Shaping a minibinder against a putative methyltransferase

A tryptophan sits on a target helix among phenylalanine, valine and leucine side chains, forming part of a broad, greasy surface. The target is a putative S-adenosylmethionine-dependent methyltransferase from the FCB group, and the binder is a helical protein of 64 residues. Every structure and outcome here is computed, and no binding has been measured.

Target sequence: MNPGHQVCERESVDCALCGSSRRTVLSVQSTWPVARCSVCGLVYLSERPPESSLATFYGQEYYSAGTTGYRDYAEAFDRYRDVYYSLFERRDRDLRRNVTTGRRLLEVGCAHGFLLNYLRSAGWEVQGVEVSPLASAFARERFGLDVHTGLLEDAPLAASSFDAILLLDVLEHLHRPFDALAGMSRLLKPGGTLVVQCPWELTHWEEVFQAVLRGFRTGSIRPDSIPAHLYFFGPRTLDAMIEKGGFRIRARQSGNYGEIRRRVSPPRIAVGSPLEVAFRFAYFRMGVQRALYGISRRIGLGNGLIRYASPAGA

Starting binder: MSEELKKFKSDMEELYRKYRSGEIDYETFVWQIRDRALEVAKNPDYRIGAFFILMDVFLSVKAS

Predicted complex (target, then binder):
Amino acid sequence: MNPGHQVCERESVDCALCGSSRRTVLSVQSTWPVARCSVCGLVYLSERPPESSLATFYGQEYYSAGTTGYRDYAEAFDRYRDVYYSLFERRDRDLRRNVTTGRRLLEVGCAHGFLLNYLRSAGWEVQGVEVSPLASAFARERFGLDVHTGLLEDAPLAASSFDAILLLDVLEHLHRPFDALAGMSRLLKPGGTLVVQCPWELTHWEEVFQAVLRGFRTGSIRPDSIPAHLYFFGPRTLDAMIEKGGFRIRARQSGNYGEIRRRVSPPRIAVGSPLEVAFRFAYFRMGVQRALYGISRRIGLGNGLIRYASPAGA
Amino acid sequence: MSEELKKFKSDMEELYRKYRSGEIDYETFVWQIRDRALEVAKNPDYRIGAFFILMDVFLSVKAS
């Protein structure tokens, strides 16, 4: 099927947090308007593909090289396995510190199941939900994981069953984020933990600096973010969405996408004047970026926003 | 330092003052920094100077 026919429709939407139609368009990215709500500050696509486009948008085309401009997630995992396992080990450690009610875990948007498989081997009792038929089939066939293909609302999951629910790099994709948050609140045990991770895009310090170094007007948004990402969170607006969804935030953590991003989308160093080349070499190859990420993450300025939250009524 | 970079530094200091006083919020501050910085960075000769001016601003934000 031709991807162009899949994305010709658009819907106009107002701010998901406060409902206001008052907004400033900050940038137009590949014809999609990135707007900031004038009332509450949420950054979002004010025109976006309708939810009815989800199956085509997130099916084969989203998880294959042809729809994202990035390498297939499964291919990236195989090539950079050690980096991913290091990140998974840190994830497991942080989960054990923050999840105190038990070890039953659901991942919403589990993709090919690499993290779920790791967590199962680390002692978690795992289930997954994934909209992509190709990714969910991979997870079942390759790992034997219990993964439902489809939306969370359609999954046959019992209320009050999970100690932890992972929502990693998913919330920014959801047309109906509050329905999903309500569903996850229902599925968590009393005292259970929702773990949300989203990129800090557009207003993160490094995205501004890279845009300056590259001289590009669009340098802060990854090529495959739009129109897939409907919201572009900062720390305050992510917290606000989680809280409006009926959760109380218990802990905040800063994450780092840089180790994977450098491997998957390596920077171009030999571009520009000799001084620019020398600066890019020092920044990207001599460890300056890695050191700044390490420092930034420790002081809360890493490019990943992580939140541990419980249903507010619990 | 070039006159364009001096003006850029002055613009960043004014935006920082507005942010610290509460006249603008963090996201407005960063978006306006981004817009001005990308304009300056159209000329490759200013990119490294602009980078250091920005680094000073963002380190000052976190330190305070």
């Amino acid at each position: 099927m031709n991807p162009g026919h899949q994305v010709c429709e658009r819907e106009s939407v107002d701010c998901a947090l406060c409902g206001s139609s008052r907004r400033t368009v900050l940038s137009v990215q590949s014809t999609w308007p990135v707007a900031r709500c004038s009332v509450c500050g949420l950054v979002y696509l004010s025109e976006r593909p309708p939810e009815s486009s989800l199956a085509t948008f997130y099916g084969q085309e989203y998880y294959s090289a042809g729809t994202t401009g990035y390498r297939d997630y499964a291919e990236a995992f195989d090539r950079y396995r050690d980096v991913y396992y290091s990140l998974f080990e840190r994830r497991d450690r942080d989960l054990r510190r923050n999840v105190t009610t038990g070890r039953r875990l659901l991942e919403v948007g589990c993709a090919h199941g690499f993290l779920l498989n790791y967590l199962r081997s680390a002692g978690w009792e795992v289930q997954g939900v994934e909209v992509s038929p190709l990714a969910s089939a991979f997870a079942r066939e390759r790992f034997g994981l219990d993964v439902h293909t489809g939306l969370l609302e359609d999954a046959p999951l019992a209320a009050s069953s999970f100690d932890a629910i992972l929502l990693l790099d998913v919330l920014e994709h959801l047309h109906r984020p509050f329905d999903a948050l309500a569903g996850m609140s229902r599925l968590l045990k009393p005292g259970g933990t929702l773990v949300v991770q989203c990129p800090w895009e557009l207003t993160h310090w490094e995205e501004v600096f890279q845009a300056v170094l590259r001289g590009f007007r669009t340098g802060s948004i990854r090529p495959d973010s739009i129109p897939a990402h409907l919201y572009f969170f900062g720390p305050r607006t992510l917290d606000a969405m989680i809280e409006k969804g009926g959760f109380r935030i218990r802990a905040r953590q800063s994450g780092n996408y840089g180790e994977i991003r450098r491997r998957v989308s390596p920077p171009r160093i030999a571009v520009g004047s000799p001084l620019e080349v020398a600066f890019r070499f020092a920044y990207f190859r001599m460890g300056v970026q890695r050191a700044l990420y390490g420092i930034s993450r420790r002081i809360g300025l890493g490019n990943g926003l992580i939140r541990y939250a419980s249903p507010a009524g619990a | 330092m070039s006159e364009e970079l001096k003006k850029f530094k002055s613009d960043m200091e004014e935006l920082y003052r507005k942010y610290r006083s509460g006249e603008i919020d963090y996201e407005t501050f960063v978006w306006q920094i981004r817009d001005r910085a990308l304009e300056v960075a159209k000329n490759p000769d200013y990119r490294i100077g602009a980078f250091f001016i920005l680094m000073d601003v963002f380190l000052s934000v976190k330190a305070s």

Replacements are always in the binder and are made on the reference, the best design so far. Residues numbered above 64 belong to the target, as do Leu26, Arg36 and Val43.

1. Q: On the binder's second helix, Arg34 hydrogen-bonds to target Ser220 and Leu38 rests against Ala211. What does Arg34→Leu + Leu38→Lys do?
A: It brings a large predicted gain and becomes the reference. Leu34 meets Val208, and both new residues touch Phe216, as do binder Ala37 and Ala41. Covering this aromatic loop residue probably helps, though neither replacement can be credited alone.

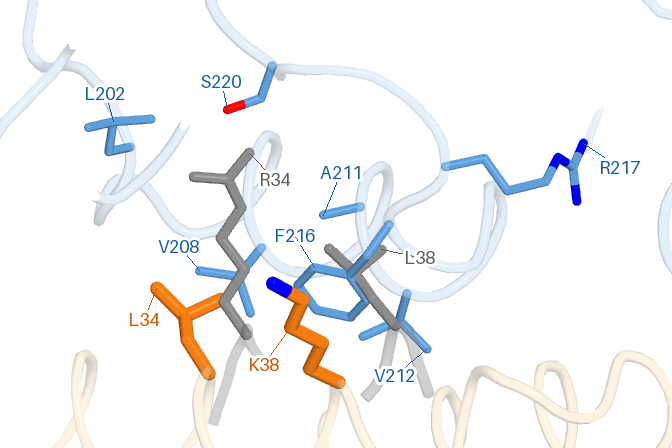
Arg34→Leu + Leu38→Lys, with old side chains gray, new ones orange, and target residues including Val208, Phe216 and Ser220 blue. Only one of the repeated predictions is pictured each time, with dashes for its possible hydrogen bonds; the discussion ignores those that don't recur across predictions.

2. Q: Val30 touches Thr203, Leu34 touches Val208 and Phe216, and Ile48, on the third helix, touches Leu275 and Phe279. How does Val30→Ile + Leu34→Arg + Ile48→Tyr fare?
A: It ranks better and is carried forward. Ile30 adds Trp205 and Val208, Arg34 keeps leucine's partners, and Tyr48 lies against Leu213, Glu276 and Phe279. Binder Tyr26 gains a hydrogen bond to the Trp205 backbone. Together, the larger side chains may fill the interface more completely.

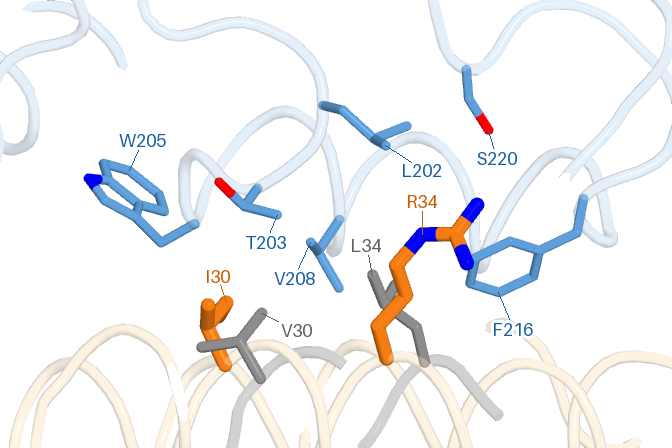
Val30→Ile + Leu34→Arg beside target Thr203, Trp205, Val208 and Phe216.

3. Q: Lys62, near the end of the third helix, has no lasting partner on the target. What follows from Lys62→Val?
A: The ranking is essentially unchanged, and the reference stays. Val62 reaches Ile295 and Ile299, while binder Tyr26 and Ile30 lose their links to Trp205, so the changes may cancel.

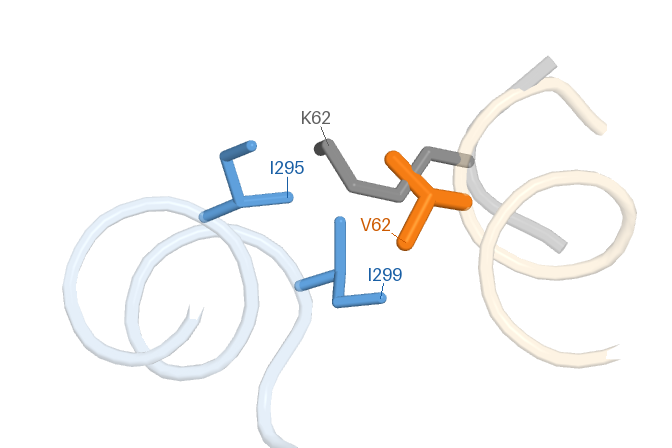
Lys62→Val near target Ile295 and Ile299.

4. Q: Ala37 sits against Phe216, and Phe58 against Trp205, Phe209 and Leu301. What about Ala37→Leu + Phe58→Ala?
A: The predicted loss is large. The binder cannot be placed reliably, leaving no new contacts to read. Leucine may crowd Phe216, or removing the ring at 58 may leave a hydrophobic hollow.

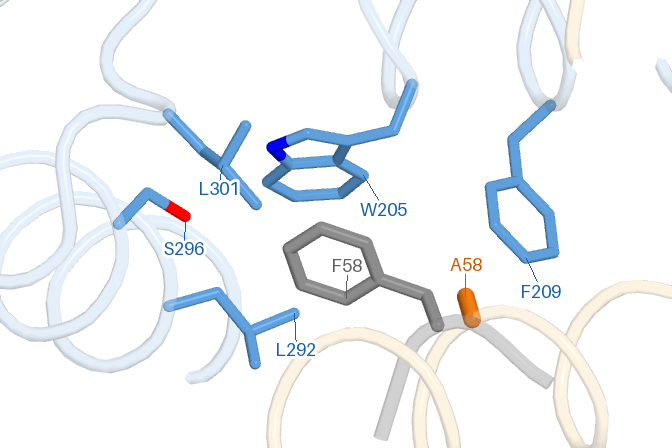
Phe58→Ala with target Trp205, Phe209 and Leu301.

5. Q: Arg34 lies along Val208 and Phe216. Does Arg34→Lys, which keeps the charge, make a difference?
A: Yes, it ranks worse. Lys34 retains both partners and adds a salt bridge to Glu207 and a hydrogen bond to the Leu202 backbone. However, Tyr26 loses Leu301 and its bond to Trp205, and Ile30 also leaves Trp205. The new polar contacts apparently do not repay these losses.

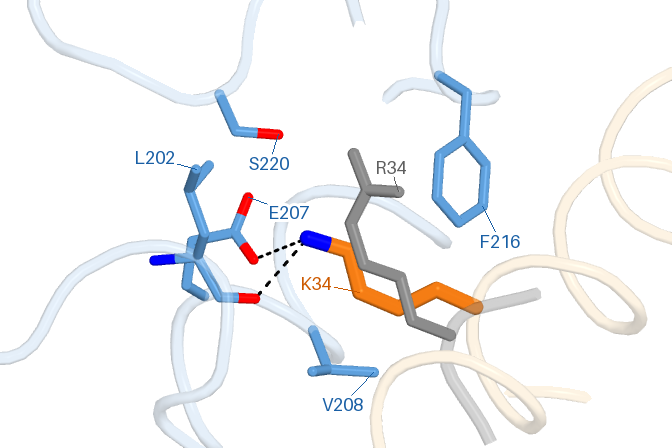
Arg34→Lys among target Leu202, Glu207, Val208 and Phe216.

6. Q: Lys38 leans on Phe216. Where does Lys38→Arg land?
A: About level with the reference, which keeps its lysine. Arg38 also touches Phe216, suggesting that either long, positively charged side chain can lie against the ring.

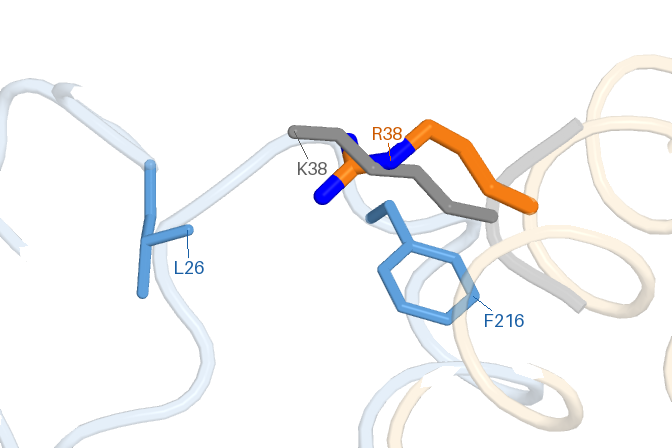
Lys38→Arg with target Leu26 and Phe216.

7. Q: Trp31 contacts target Leu26, Arg36, Val43, Leu202 and Thr203. Arg34 touches Val208 and Phe216, and Ala41 touches Val212 and Phe216. What comes of Trp31→Tyr + Arg34→Leu + Ala41→Thr?
A: The design ranks far worse. Tyr31 hydrogen-bonds to target Arg36 but loses all three aliphatic partners, Leu34 keeps arginine's contacts, and Thr41 only grazes the surface. Thinner packing at 31 and 41 is a plausible cause.

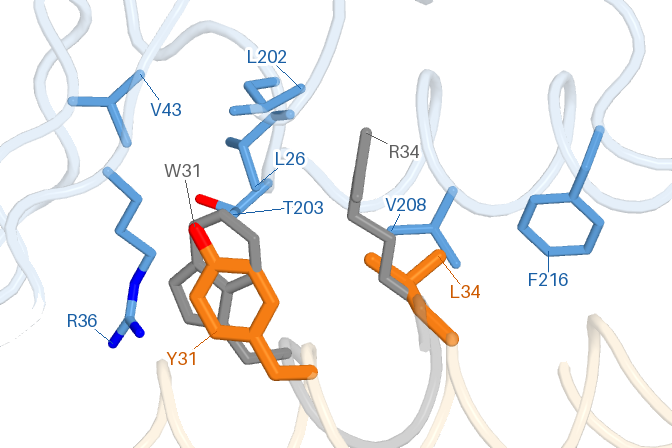
Trp31→Tyr + Arg34→Leu near target Arg36, Thr203, Val208 and Phe216.

8. Q: Trp31 has those same partners, Phe51 meets Phe209, Leu213 and Phe279, and Met55 meets Leu292. How does Trp31→Tyr + Phe51→Ala + Met55→Ile compare?
A: It gives a predicted loss. Tyr31 again keeps only target Arg36 and Thr203. Ala51 loses Phe279, while Ile55 turns to Phe209 and Phe279. Shrinking two aromatic residues probably buries less surface, with isoleucine perhaps compensating in part.

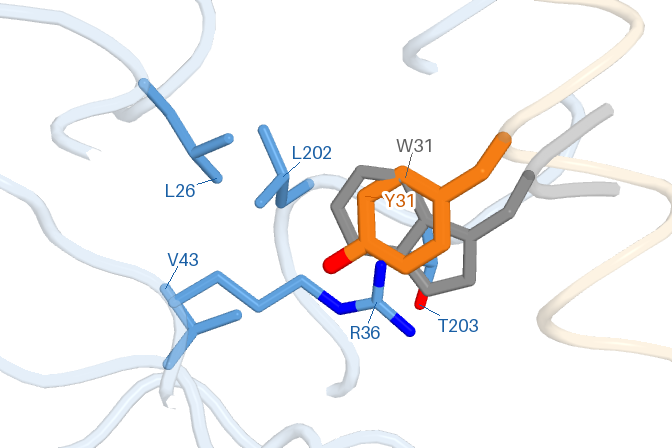
Trp31→Tyr amid target Leu26, Arg36, Val43, Leu202 and Thr203.

9. Q: Arg34 rests on Val208 and Phe216, Leu54 on Phe209, and Met55 on Leu292. What happens with Arg34→Met + Leu54→Asp + Met55→Trp?
A: It ranks far worse, and no dependable arrangement of the complex emerges. Burying a carboxylate beside Phe209 would be costly, and tryptophan might not fit, but this round cannot separate the causes.

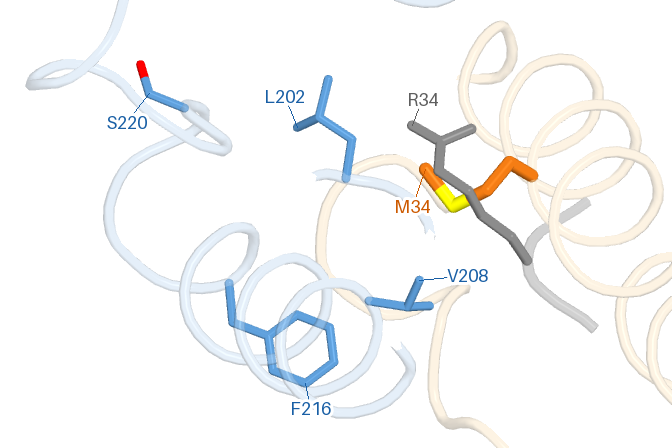
Arg34→Met beside target Val208 and Phe216.

10. Q: Arg47 touches Val212, Leu213 and Gly215, close to the like charge of Arg217. Phe51 sits among Phe209, Leu213 and Phe279. What is the effect of Arg47→Met + Phe51→His?
A: A large predicted loss results, with the binder's position uncertain. Polar histidine may suit these greasy neighbours poorly, outweighing any relief from charge repulsion.

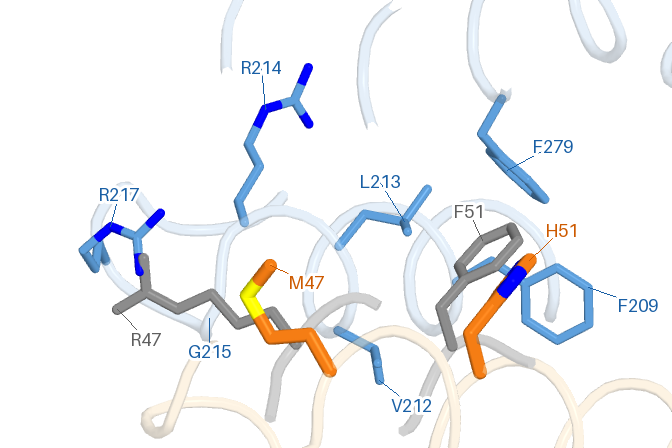
Arg47→Met + Phe51→His with target Phe209, Leu213, Arg217 and Phe279.

11. Q: Lys38 contacts Phe216, and Tyr48 contacts Leu213, Glu276 and Phe279. What if Lys38→Leu + Tyr48→Ile restores both starting residues?
A: The pair ranks far worse. Leu38 trades Phe216 for Ala211, and Ile48 settles on Leu275 and Phe279. Ile30 loses Trp205 and Val208, and Tyr26 its hydrogen bond. This suggests that at least one of the two positions helps seat the whole binder.

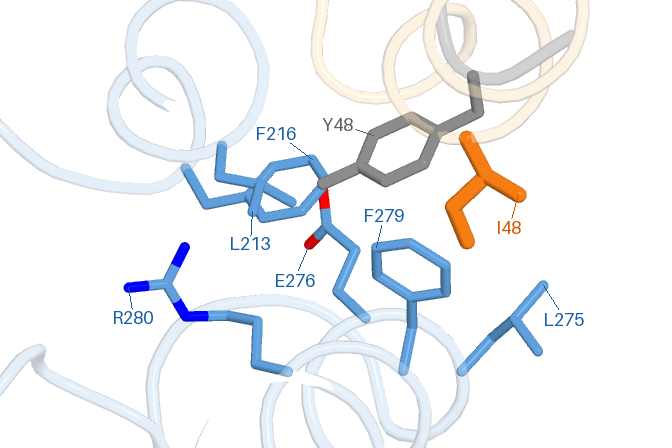
Tyr48→Ile near target Leu213, Leu275, Glu276 and Phe279.

12. Q: With Ala37 against Phe216 and Tyr48 spanning Leu213, Glu276 and Phe279, how does Ala37→Met + Tyr48→Val do?
A: It suffers a large predicted loss and yields no trustworthy placement. Methionine may be too bulky or valine too short. As in round 4, enlarging Ala37 comes with removing a ring, so the blame remains open.

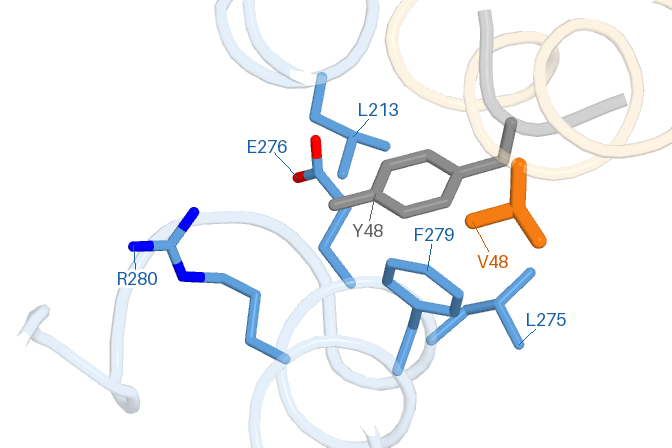
Tyr48→Val beside target Leu213, Glu276 and Phe279.

13. Q: Glu27 touches Pro235 and holds Arg236 through a salt bridge and a backbone hydrogen bond. Trp31 fills the patch around target Leu26, Arg36 and Val43. What does Glu27→Asp + Trp31→Val bring?
A: It ranks far worse. Asp27 leaves Arg236 for Thr203, and Val31 keeps only target Leu26 and Leu202. Both side chains seem too short to span their former partners.

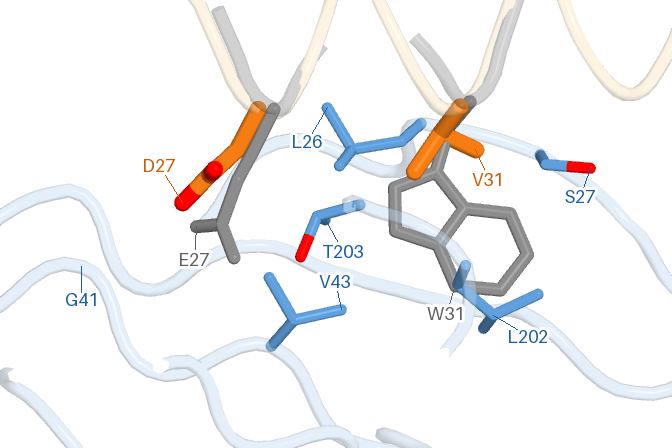
Glu27→Asp + Trp31→Val near target Leu26, Leu202 and Thr203, with the old binder overlaid on the new pose.

14. Q: Ile30 contacts Thr203, Trp205 and Val208, Arg47 contacts Val212, Leu213 and Gly215, and Ala50 just brushes Val212. Where does Ile30→Phe + Arg47→Glu + Ala50→Val rank?
A: Far worse than the reference. The modelled complex is too uncertain for contacts to explain why. Crowding at 30 or 50 is possible, and so is a cost from reversing the charge at 47.

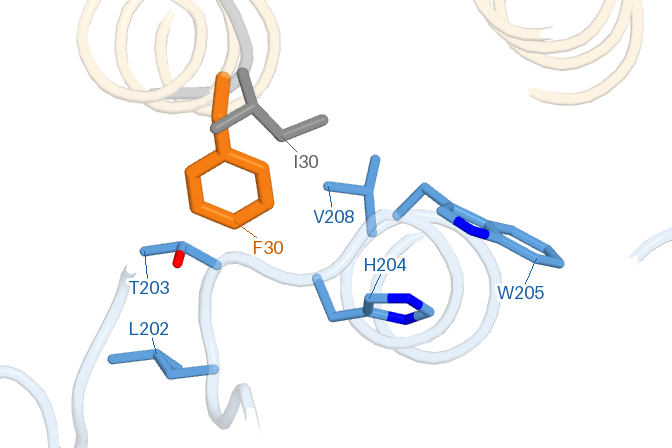
Ile30→Phe with target Thr203, Trp205 and Val208.

15. Q: Glu27 pairs with Arg236, and Trp31 stretches from target Leu26 and Val43 to Leu202 and Thr203. What about Glu27→Asp + Trp31→Phe?
A: This is a predicted loss, milder than in round 13. Asp27 keeps the salt bridge without the backbone bond, and Phe31 touches target Leu26, Arg36 and Thr203. Since the two designs differ only at 31, a ring appears to stand in for tryptophan better than valine does.

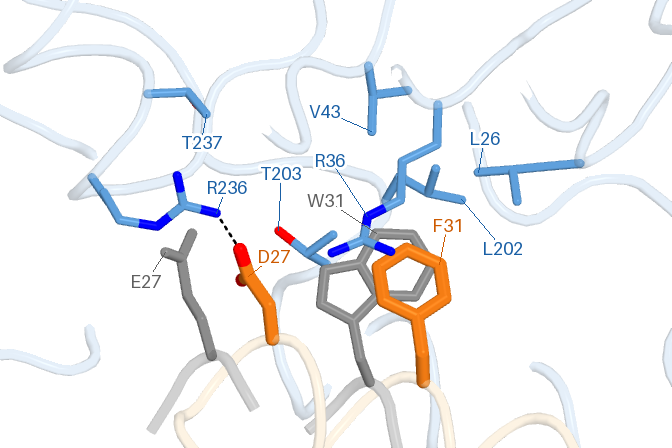
Glu27→Asp + Trp31→Phe among target Leu26, Arg36, Thr203 and Arg236.

16. Q: Lys62 still lacks a consistent target contact. What does Lys62→Leu do?
A: It ranks better and becomes the reference. Leu62 lies against Ile295 and Ile299, although Tyr26 loses its bond to Trp205 and Glu27 its salt bridge. Valine reaches the same isoleucines without a gain, so those contacts alone do not explain the result; the longer leucine may fit more snugly.

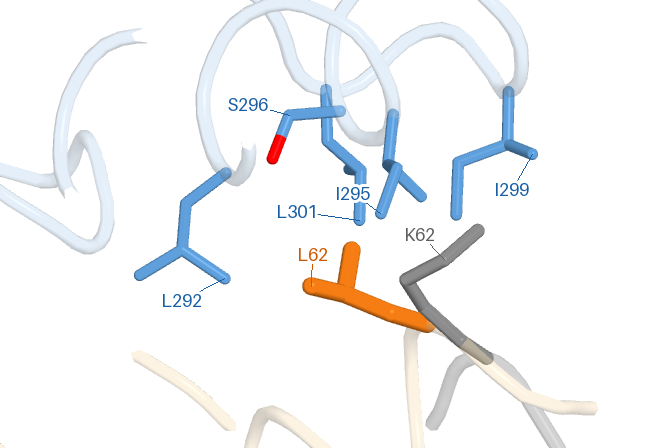
Lys62→Leu beside target Ile295, Ile299 and Leu301.

The best design overall is that of round 16. It carries Val30→Ile + Leu38→Lys + Ile48→Tyr + Lys62→Leu, ranks far better than the start, and has a confidently predicted interface.

Final binder: MSEELKKFKSDMEELYRKYRSGEIDYETFIWQIRDRAKEVAKNPDYRYGAFFILMDVFLSVLAS

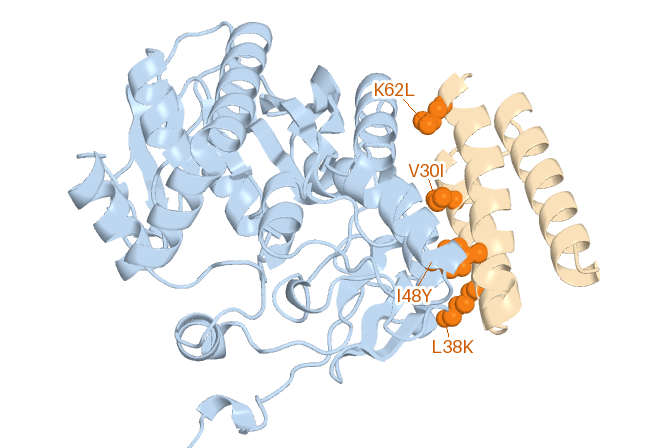
The final complex, with the target pale blue, the binder pale orange, and side chains that differ from the start as orange spheres.

What does this target want from a binder? The predictions favor broad hydrophobic coverage from two helices. On the binder's second helix, they favor isoleucine at 30 against Trp205 and Val208, and tryptophan at 31 across target Leu26, Arg36, Val43 and Leu202. Around Phe216, they prefer arginine to lysine at 34 and accept either at 38. Glutamate at 27 reaches Arg236 at the edge.

On the third helix, the favored design places aromatic rings at 48, 51 and 58 over Trp205, Phe209, Leu213 and Phe279, with nonpolar side chains at 54 and 55 and leucine at 62 against Ile295 and Ile299.

The predictions argue against shrinking the aromatic residues, enlarging the alanines at 37 and 41, or putting polar groups beside Phe209, although these cautions all rest on combined replacements. They also suggest that an extra salt bridge is a poor trade when neighbouring packing is lost.